# Mutating an antibody Fv against prophage maintenance system killer protein

The target is prophage maintenance system killer protein: MEYRYLSSSDLIYVNKRVLEFTGEKQEVIQYPEGLSVIIEQPQMVLFGHELYPSLWLKAAFILQKSTKKHIFTDGNKRTAYVITKLFLKLNGYGLKVSKSQGIALMLSVTTSADSEEMMQKVAVFLEKNSVRSNK

The starting Fv, numbered sequentially along each chain: VH: QVQLVQSGAEVKKPGASVKVSCKASGYTFLLYYIEWVRQAPRQGLEWMGEIDSDDGNTRLNQKFKDRVTMTRDTSTSTVYMELSSLRSEDTAVYYCARSLFLSKDNYWGQGTLVTVSS VL: DIVMTQTPLSLSVTPGQPASISCRSSQSLRYLKDENLLYWYLHKPGQPPQLLIYEASKRFSGVPDRFSGSGSGTDFTLKISRVEAEDVGVYYCMQGLEDPETFGGGTKVEIK

Folding the sequences together gives this model.
């Protein structure tokens, strides 16, 4: 097994934990098809090619799409950040950024186009700012 | 079901060190941060810093940077805050609290009174 | 460090009457267009601090709706529409935007 992937329950669990800080309502998911996108596309192979062939592109996809697709009624940006850290951890990496770097990352993803160009930039950032952790 | 249980009160002399523990239970320890906040008598609240339970990375208040050390033991789900070169003004109740990226919740330790007296 | 200034230092309130607490930061706490990293806590004697409000205006889970937060940028307000005996304590604003995280000086709320 080359990479470990997030499950639907991981995303819902993290969003629920994020919302516990907020006291939000019972309605958690407003776009369940977006949830499937986050789970399935990072591991997808089409015509013999991985859709997202590096760990960093997979992580960038997760961050960008979970931020932009409004899967949950609230907490999407915080959820996106936390699940991206979790995905990297499952694969042996720790994201090491300052609070200001984390805010800047999320601001840039939130305000940019939902594009492959931005995804590549996020992938570069994640790789540069992640360190191998003990498994 | 989430609990943060701190070590007991301590009395120290100036120049000594104190190490306060914060044992976590009832949640996924590695997912969260633990932060430390103190309150001296008749004073306001003061943030001391935060540790990522997963990798042990810290963000420390520069006021304490050379005197405070935060560590964790993932096998016991316990965070430690050590304050060295104690002064009388370090007399305070020290709290640990759970947090997450840009998020705070209401899971706090019960507080640990540290008294520094000559 | 971001300096947080609270006023008043204390309030003595008749039960059932409103209370209002002001918090001003030395720089903007906005981290996204409509989002501010400003928190309100209540610290009761013998207990840990309790989070009341996050993101300037959002009530934490289980906080009664008589508590409301407002403001943006550098000026924030906590209102209690009808003060009850259980609301007695010291209220703190706190910014989470920059390290070190910093609290206001506190506002003691008492019942007359």
């Amino acid at each position: 097994m080359e990479y470990r992937y997030l499950s639907s329950s991981d995303l819902i669990y993290v969003n629920k934990r994020v919302l516990e800080f907020t006291g939000e309502k019972q309605e958690v998911i407003q776009y369940p098809e977006g949830l499937s996108v986050i789970i399935e596309q990072p591991q997808m192979v089409l015509f013999g090619h991985e859709l997202y062939p590096s760990l960093w592109l997979k992580a960038a996809f997760i961050l960008q799409k979970s931020t932009k697709k409004h899967i949950f009624t609230d907490g999407n940006k915080r959820t996106a950040y936390v699940i991206t850290k979790l995905f990297l951890k499952l694969n042996g990496y720790g994201l090491k950024v300052s609070k200001s770097q984390g805010i800047a990352l999320m601001l840039s993803v939130t305000t940019s186009a939902d594009s492959e160009e931005m995804m590549q930039k996020v992938a570069v950032f994640l790789e540069k700012n992640s360190v191998r952790s003990n498994k | 079901q989430v609990q943060l249980v701190q070590s007991g009160a301590e009395v120290k002399k100036p120049g000594a060190s104190v190490k306060v523990s914060c044992k976590a239970s009832g949640y996924t320890f590695l997912l969260y941060y633990i932060e430390w906040v103190r309150q001296a008598p008749r004073q306001g609240l003061e943030w001391m810093g935060e540790i990522d339970s997963d990798d042990g990375n810290t963000r420390l208040n520069q006021k304490f940077k050379d005197r405070v050390t935060m560590t964790r033991d993932t096998s016991t789900s316990t965070v430690y805050m050590e304050l060295s070169s104690l002064r009388s003004e370090d007399t305070a109740v020290y709290y640990c609290a759970r947090s997450l990226f840009l998020s705070k919740d209401n899971y706090w330790g019960q507080g640990t009174l540290v008294t520094v007296s000559s | 460090d971001i300096v947080m200034t609270q006023t008043p230092l204390s309030l003595s309130v008749t039960p059932g009457q409103p209370a209002s607490i002001s918090c001003r930061s030395s720089q903007s706490l906005r981290y996204l267009k409509d989002e501010n990293l400003l928190y309100w806590y209540l610290h009761k004697p013998g207990q840990p601090p309790q989070l009341l409000i996050y993101e300037a205006s959002k009530r934490f889970s289980g906080v009664p709706d008589r508590f409301s937060g407002s403001g943006s940028g550098t000026d924030f307000t906590l209102k209690i529409s009808r003060v009850e005996a259980e609301d007695v304590g010291v209220y703190y604003c706190m910014q989470g935007l920059e390290d070190p995280e910093t609290f206001g000086g506190g506002t003691k709320v008492e019942i007359k």

All structures and binding outcomes here are computed predictions, with no experiments behind them.

## 1. L:E55K

The predicted call for light-chain mutation L:E55K is much weaker binding. In the starting design, our initial template, this CDR-L2 glutamate forms a salt bridge with target R78. Lysine would put a positive charge beside that arginine, which probably explains why the variant has no reliable modelled pose.

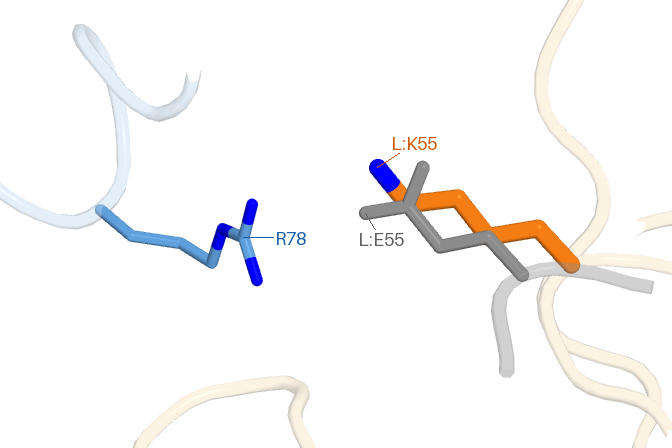
L:E55K beside target R78, with the old side chain in gray, the new one in orange and the target in blue. Dashes in these pictures mark polar contacts in a single prediction; some don't hold up in repeat predictions, and the text doesn't count them.

## 2. H:L100G

H:L100G in the heavy chain weakens predicted binding. This CDR-H3 leucine rests against target F21 and V82. Glycine has no side chain to cover that hydrophobic patch and may also loosen the loop, though the variant's pose is too uncertain to tell.

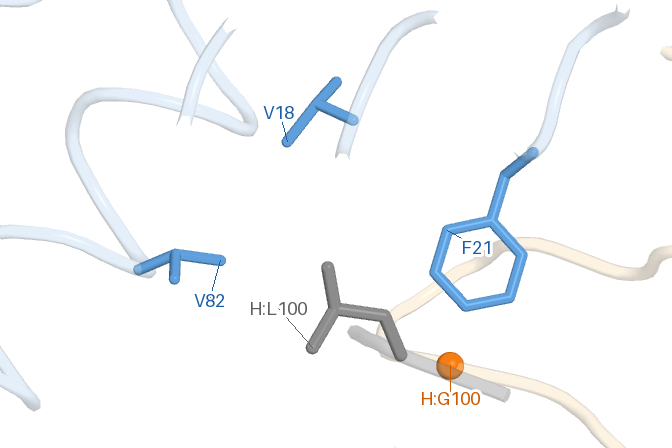
H:L100G with target V18, F21 and V82.

## 3. H:L102I and L:E35N

Together, H:L102I and L:E35N are expected to leave the Fv binding far less tightly. H:L102 touches target K99 and I103 while its backbone hydrogen-bonds to R78, and L:E35 in CDR-L1 pairs with target K77.

Isoleucine branches closer to the backbone, and asparagine removes the charge. Either could hurt, but the pair gives no dependable structure and the effects cannot be separated.

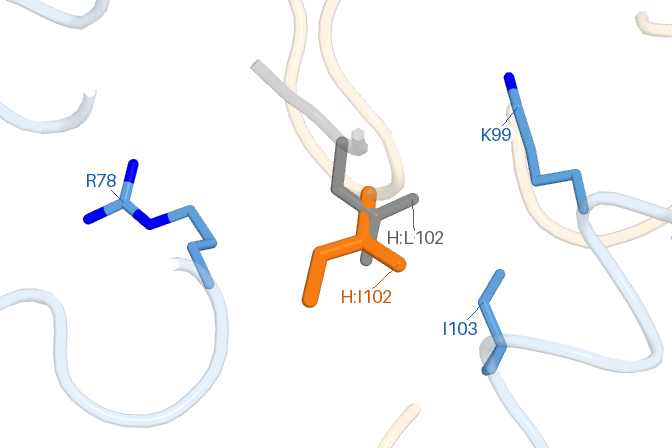
H:L102I with target R78, K99 and I103.

## 4. H:S103L

Compared with the template, H:S103L produces looser predicted binding. The CDR-H3 serine lies against target F21 and hydrogen-bonds to R78. Leucine touches both but loses the hydrogen bond. New contacts from H:R98 to target F21 and from L:L32 to target T110 apparently do not make up for the missing hydroxyl.

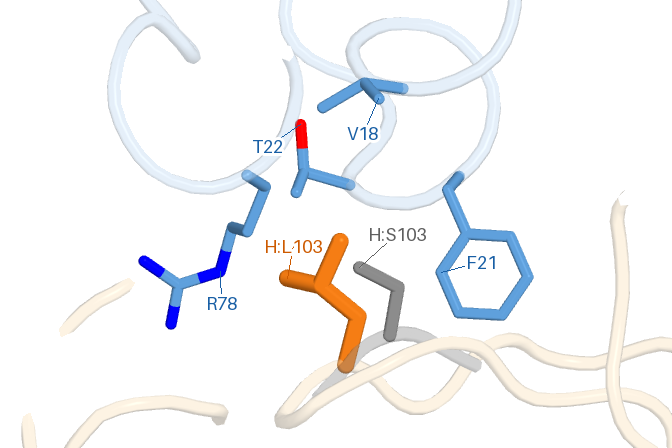
H:S103L with target V18, F21, T22 and R78.

## 5. L:E35Y

Set against the template, the L:E35Y variant's computed binding is far worse. Tyrosine cannot replace the salt bridge to target K77, and no convincing bound arrangement emerges. This time the position changes alone, which suggests that its negative charge matters, although the ring's bulk may contribute.

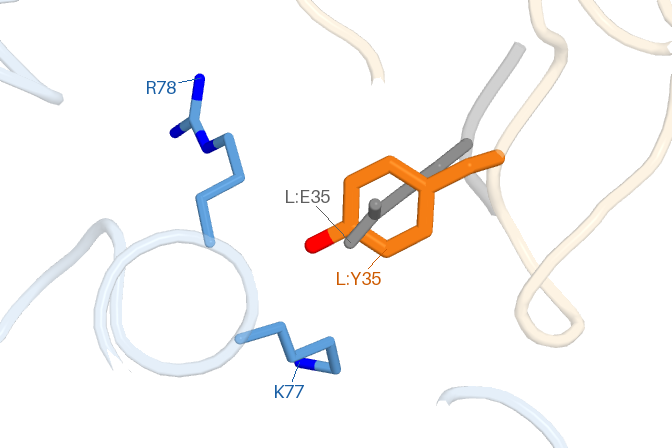
L:E35Y with target K77 and R78.

## 6. H:D55E

Put simply, H:D55E is predicted to make the Fv stick more tightly. The CDR-H2 aspartate only grazes target L95 and K96. Glutamate forms a salt bridge with target K89, sits against G94 and hydrogen-bonds to S133. The charge is unchanged, so the extra methylene's reach is the likely benefit. H:D55E joins the template.

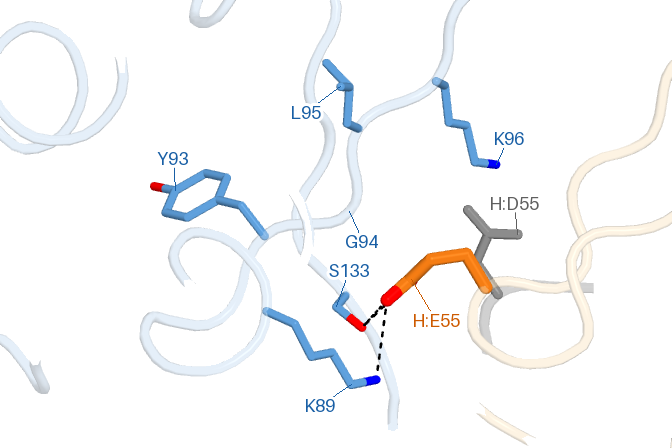
H:D55E with target K89, G94, L95, K96 and S133.

## 7. H:N57Y

For H:N57Y, the prediction is greatly enhanced binding. This CDR-H2 asparagine contacts only target K96, whereas tyrosine spreads across G94, L95, K96 and V131. A broad ring plausibly suits this surface, much of which is strand. Elsewhere, H:Y32 gains a hydrogen bond to target E20. The template now carries H:D55E and H:N57Y.

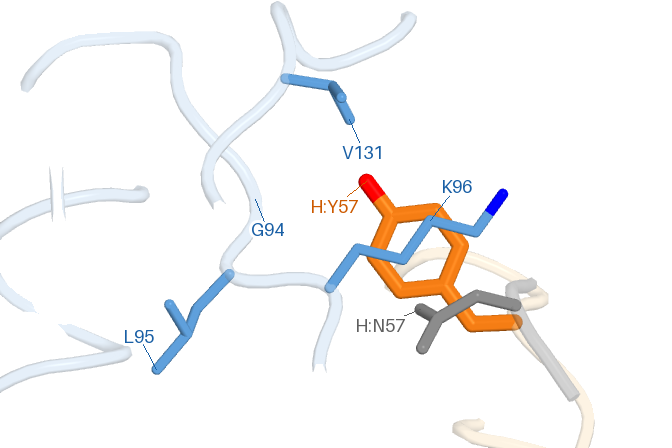
H:N57Y with target G94, L95, K96 and V131.

## 8. H:L102Q

H:L102Q sharply weakens modelled binding. Glutamine still touches target I103 and lies against R78, but the backbone hydrogen bond to R78 is gone. CDR-H1 also suffers: H:L31 loses target R17, and H:Y32 loses target E20 and F21. A polar amide beside hydrophobic I103 may shift how the whole heavy chain sits.

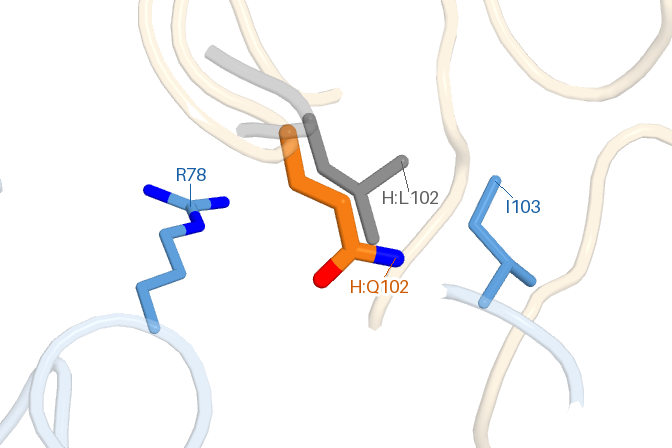
H:L102Q with target R78 and I103.

## 9. H:E55D

The reversion H:E55D is expected to leave the Fv binding much less tightly. Aspartate finds a salt bridge with target K96 but gives up K89, G94 and S133. Nearby H:Y57 slips off target G94 and L95, and H:Y32 loses its bond to target E20. The longer side chain seems to help seat the neighbouring tyrosine, so one salt bridge is not necessarily worth another.

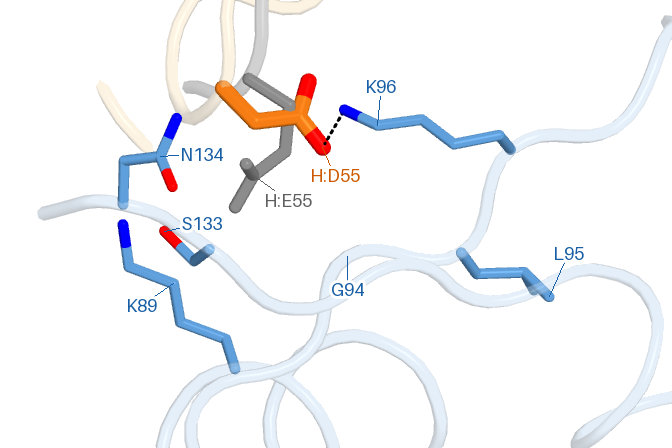
H:E55D with target K89, G94, L95, K96 and S133.

## 10. H:S103G

Relative to the template, H:S103G gives far looser computed binding. Glycine loses the contact with target F21 and the hydrogen bond to R78, and merely brushes K99. Again H:Y32 lets go of target E20, and H:Y57 of target G94 and L95. With both leucine and glycine falling short, a small hydrogen-bonding side chain looks like the best fit.

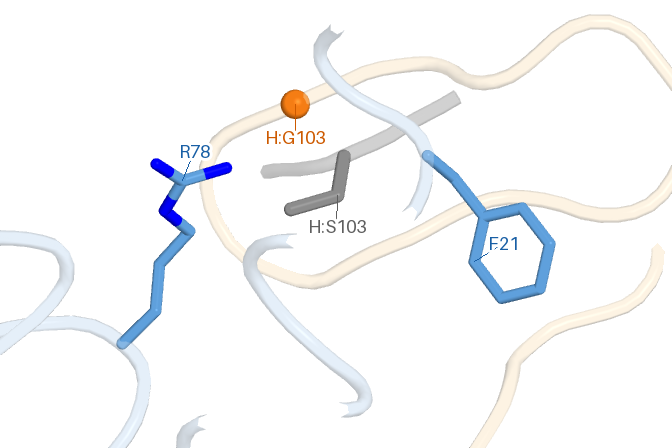
H:S103G with target F21 and R78.

## 11. L:L37I

The L:L37I variant's predicted binding is worse than the template's. This CDR-L1 leucine makes only glancing contact with target R78 and I103, and isoleucine keeps just the touch on R78. H:L100 loses target V18, while L:Y54 gains a hydrogen bond to the target T22 backbone and L:F60 meets target G23. These mixed changes do not clearly explain the result.

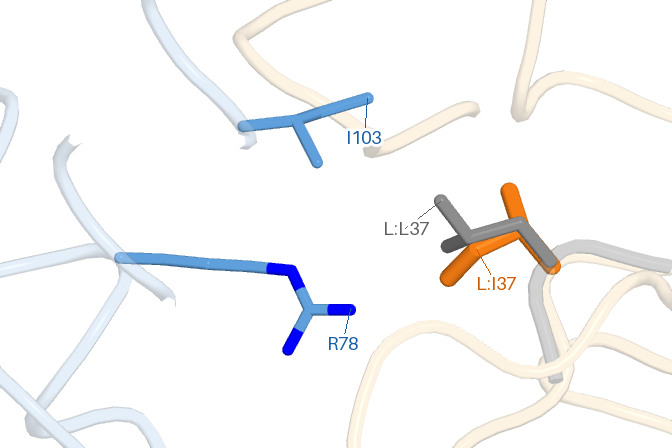
L:L37I with target R78 and I103.

## 12. L:E101W

In short, L:E101W is predicted to make the Fv stick far less tightly. The CDR-L3 glutamate forms a salt bridge with target K99. With large, neutral tryptophan there, the complex cannot be modelled confidently, so lost charge and crowding are both plausible causes.

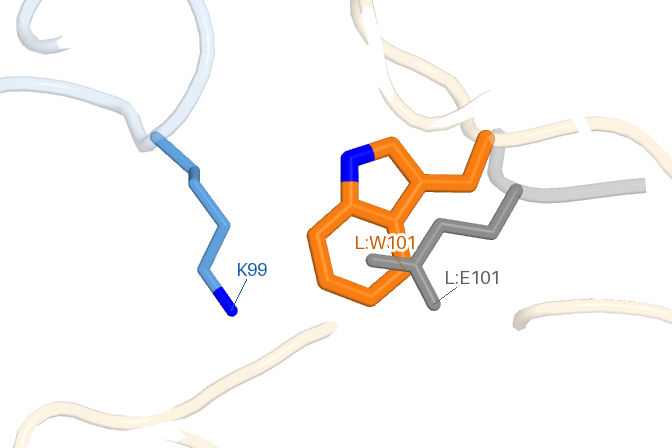
L:E101W with target K99.

## 13. H:L102F and L:L32I

The predicted call for H:L102F plus L:L32I is greatly reduced binding. In the template, H:L102 contacts target I103 and bonds to R78 through its backbone, while L:L32 in CDR-L1 nestles against target K77, L107 and T110.

Both replacements stay hydrophobic, which points to shape as the problem. The variant has no trustworthy pose, however, and neither mutation can be blamed alone.

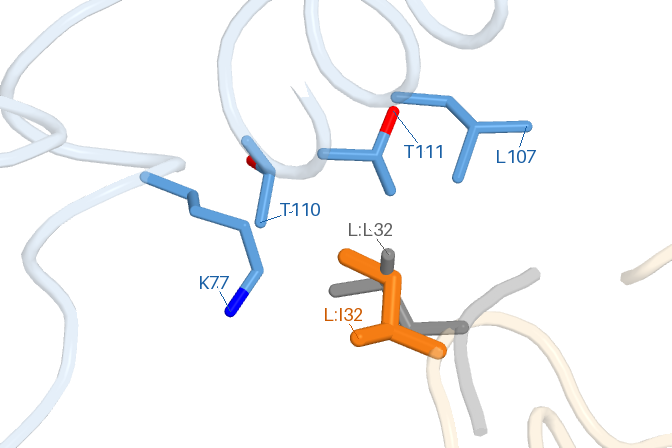
L:L32I with target K77, L107, T110 and T111.

## 14. L:E101Y

L:E101Y severely weakens computed binding, and the Fv's placement becomes uncertain. Tyrosine is smaller than tryptophan and offers a hydroxyl, but it cannot form the salt bridge with target K99 either. Losing the acid is a likely common cause, though both rings could simply be too big.

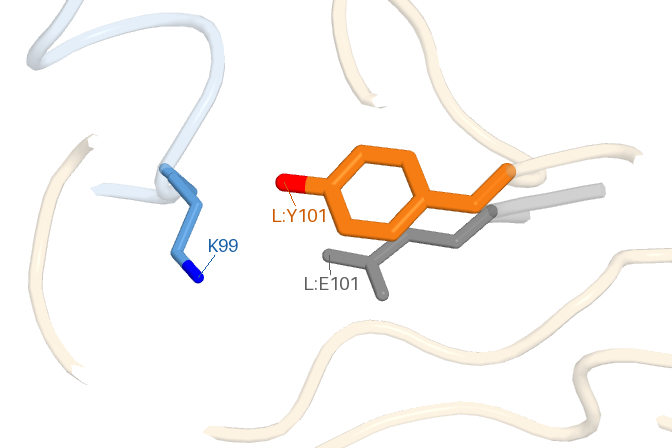
L:E101Y with target K99.

## 15. H:T28P and H:E55M

H:T28P and H:E55M together are expected to leave the Fv binding more tightly. In CDR-H1, proline trades threonine's hydrogen bond to target Y13 for packing against Y13 and R17. Methionine gives up the target K89 salt bridge and S133 hydrogen bond but lies along K89 and G94, so reach may matter more than charge here.

Elsewhere, L:Y54 gains a hydrogen bond to the target T22 backbone, and H:L100 loses target V18. Neither mutation can take the credit alone, and both enter the template.

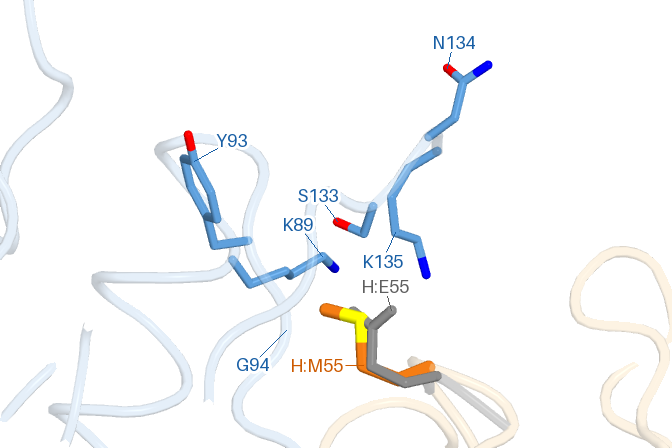
H:E55M with target K89, Y93, G94 and S133.

## 16. H:Y32F

Compared with the template, H:Y32F produces much looser predicted binding. The CDR-H1 ring still lies against target R17 and F21, but without its hydroxyl it cannot bond to E20. H:P28 also loses target R17, H:M55 loses target K89, and the H:L102 backbone releases target R78. That hydroxyl may help position the heavy chain well beyond its own loop.

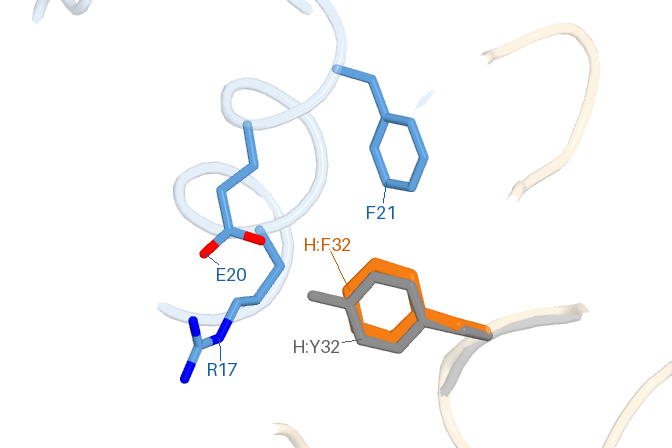
H:Y32F with target R17, E20 and F21.

## What this target wants from a binder

The best design is variant 15, which carries H:T28P, H:D55M and H:N57Y relative to the start and is predicted to bind far better than it.

Its sequence is: VH: QVQLVQSGAEVKKPGASVKVSCKASGYPFLLYYIEWVRQAPRQGLEWMGEIDSDMGYTRLNQKFKDRVTMTRDTSTSTVYMELSSLRSEDTAVYYCARSLFLSKDNYWGQGTLVTVSS VL: DIVMTQTPLSLSVTPGQPASISCRSSQSLRYLKDENLLYWYLHKPGQPPQLLIYEASKRFSGVPDRFSGSGSGTDFTLKISRVEAEDVGVYYCMQGLEDPETFGGGTKVEIK

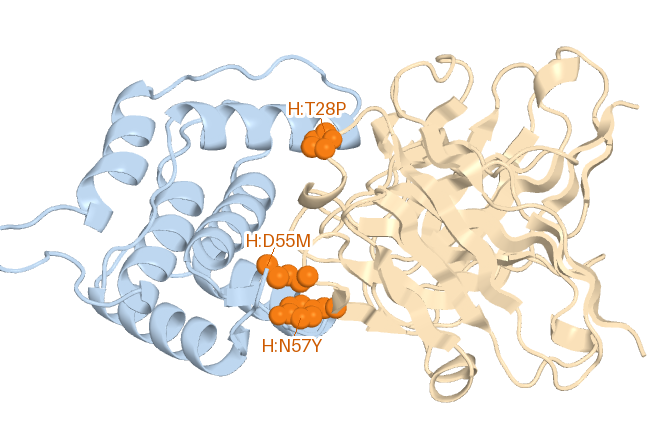
The final complex, with the target in pale blue, the binder in pale orange and side chains that differ from the start as orange spheres.

The predictions favor light-chain acids facing the target's basic residues: L:E35 at K77 and R78, L:E55 at R78, and L:E101 at K99. H:D52 and H:D54 pair similarly with target K85 and K89, though no variant tests them.

In CDR-H3, they favor leucine at H:100 against target F21 and V82, leucine at H:102 against target I103, and a small hydroxyl at H:103 for target R78. CDR-H2 does best with a long side chain at H:55 reaching target K89 and G94, and tyrosine at H:57 across target G94 to K96. CDR-H1 does best with tyrosine at H:32 bonding to target E20, while proline at H:28 is supported only alongside H:M55.

They argue against reversing the tested light-chain charges or swapping them for aromatic rings, putting glycine at H:100 or H:103, and making H:102 polar. Even conservative mutations deserve caution, since H:E55D, L:L37I and H:Y32F all cost predicted binding.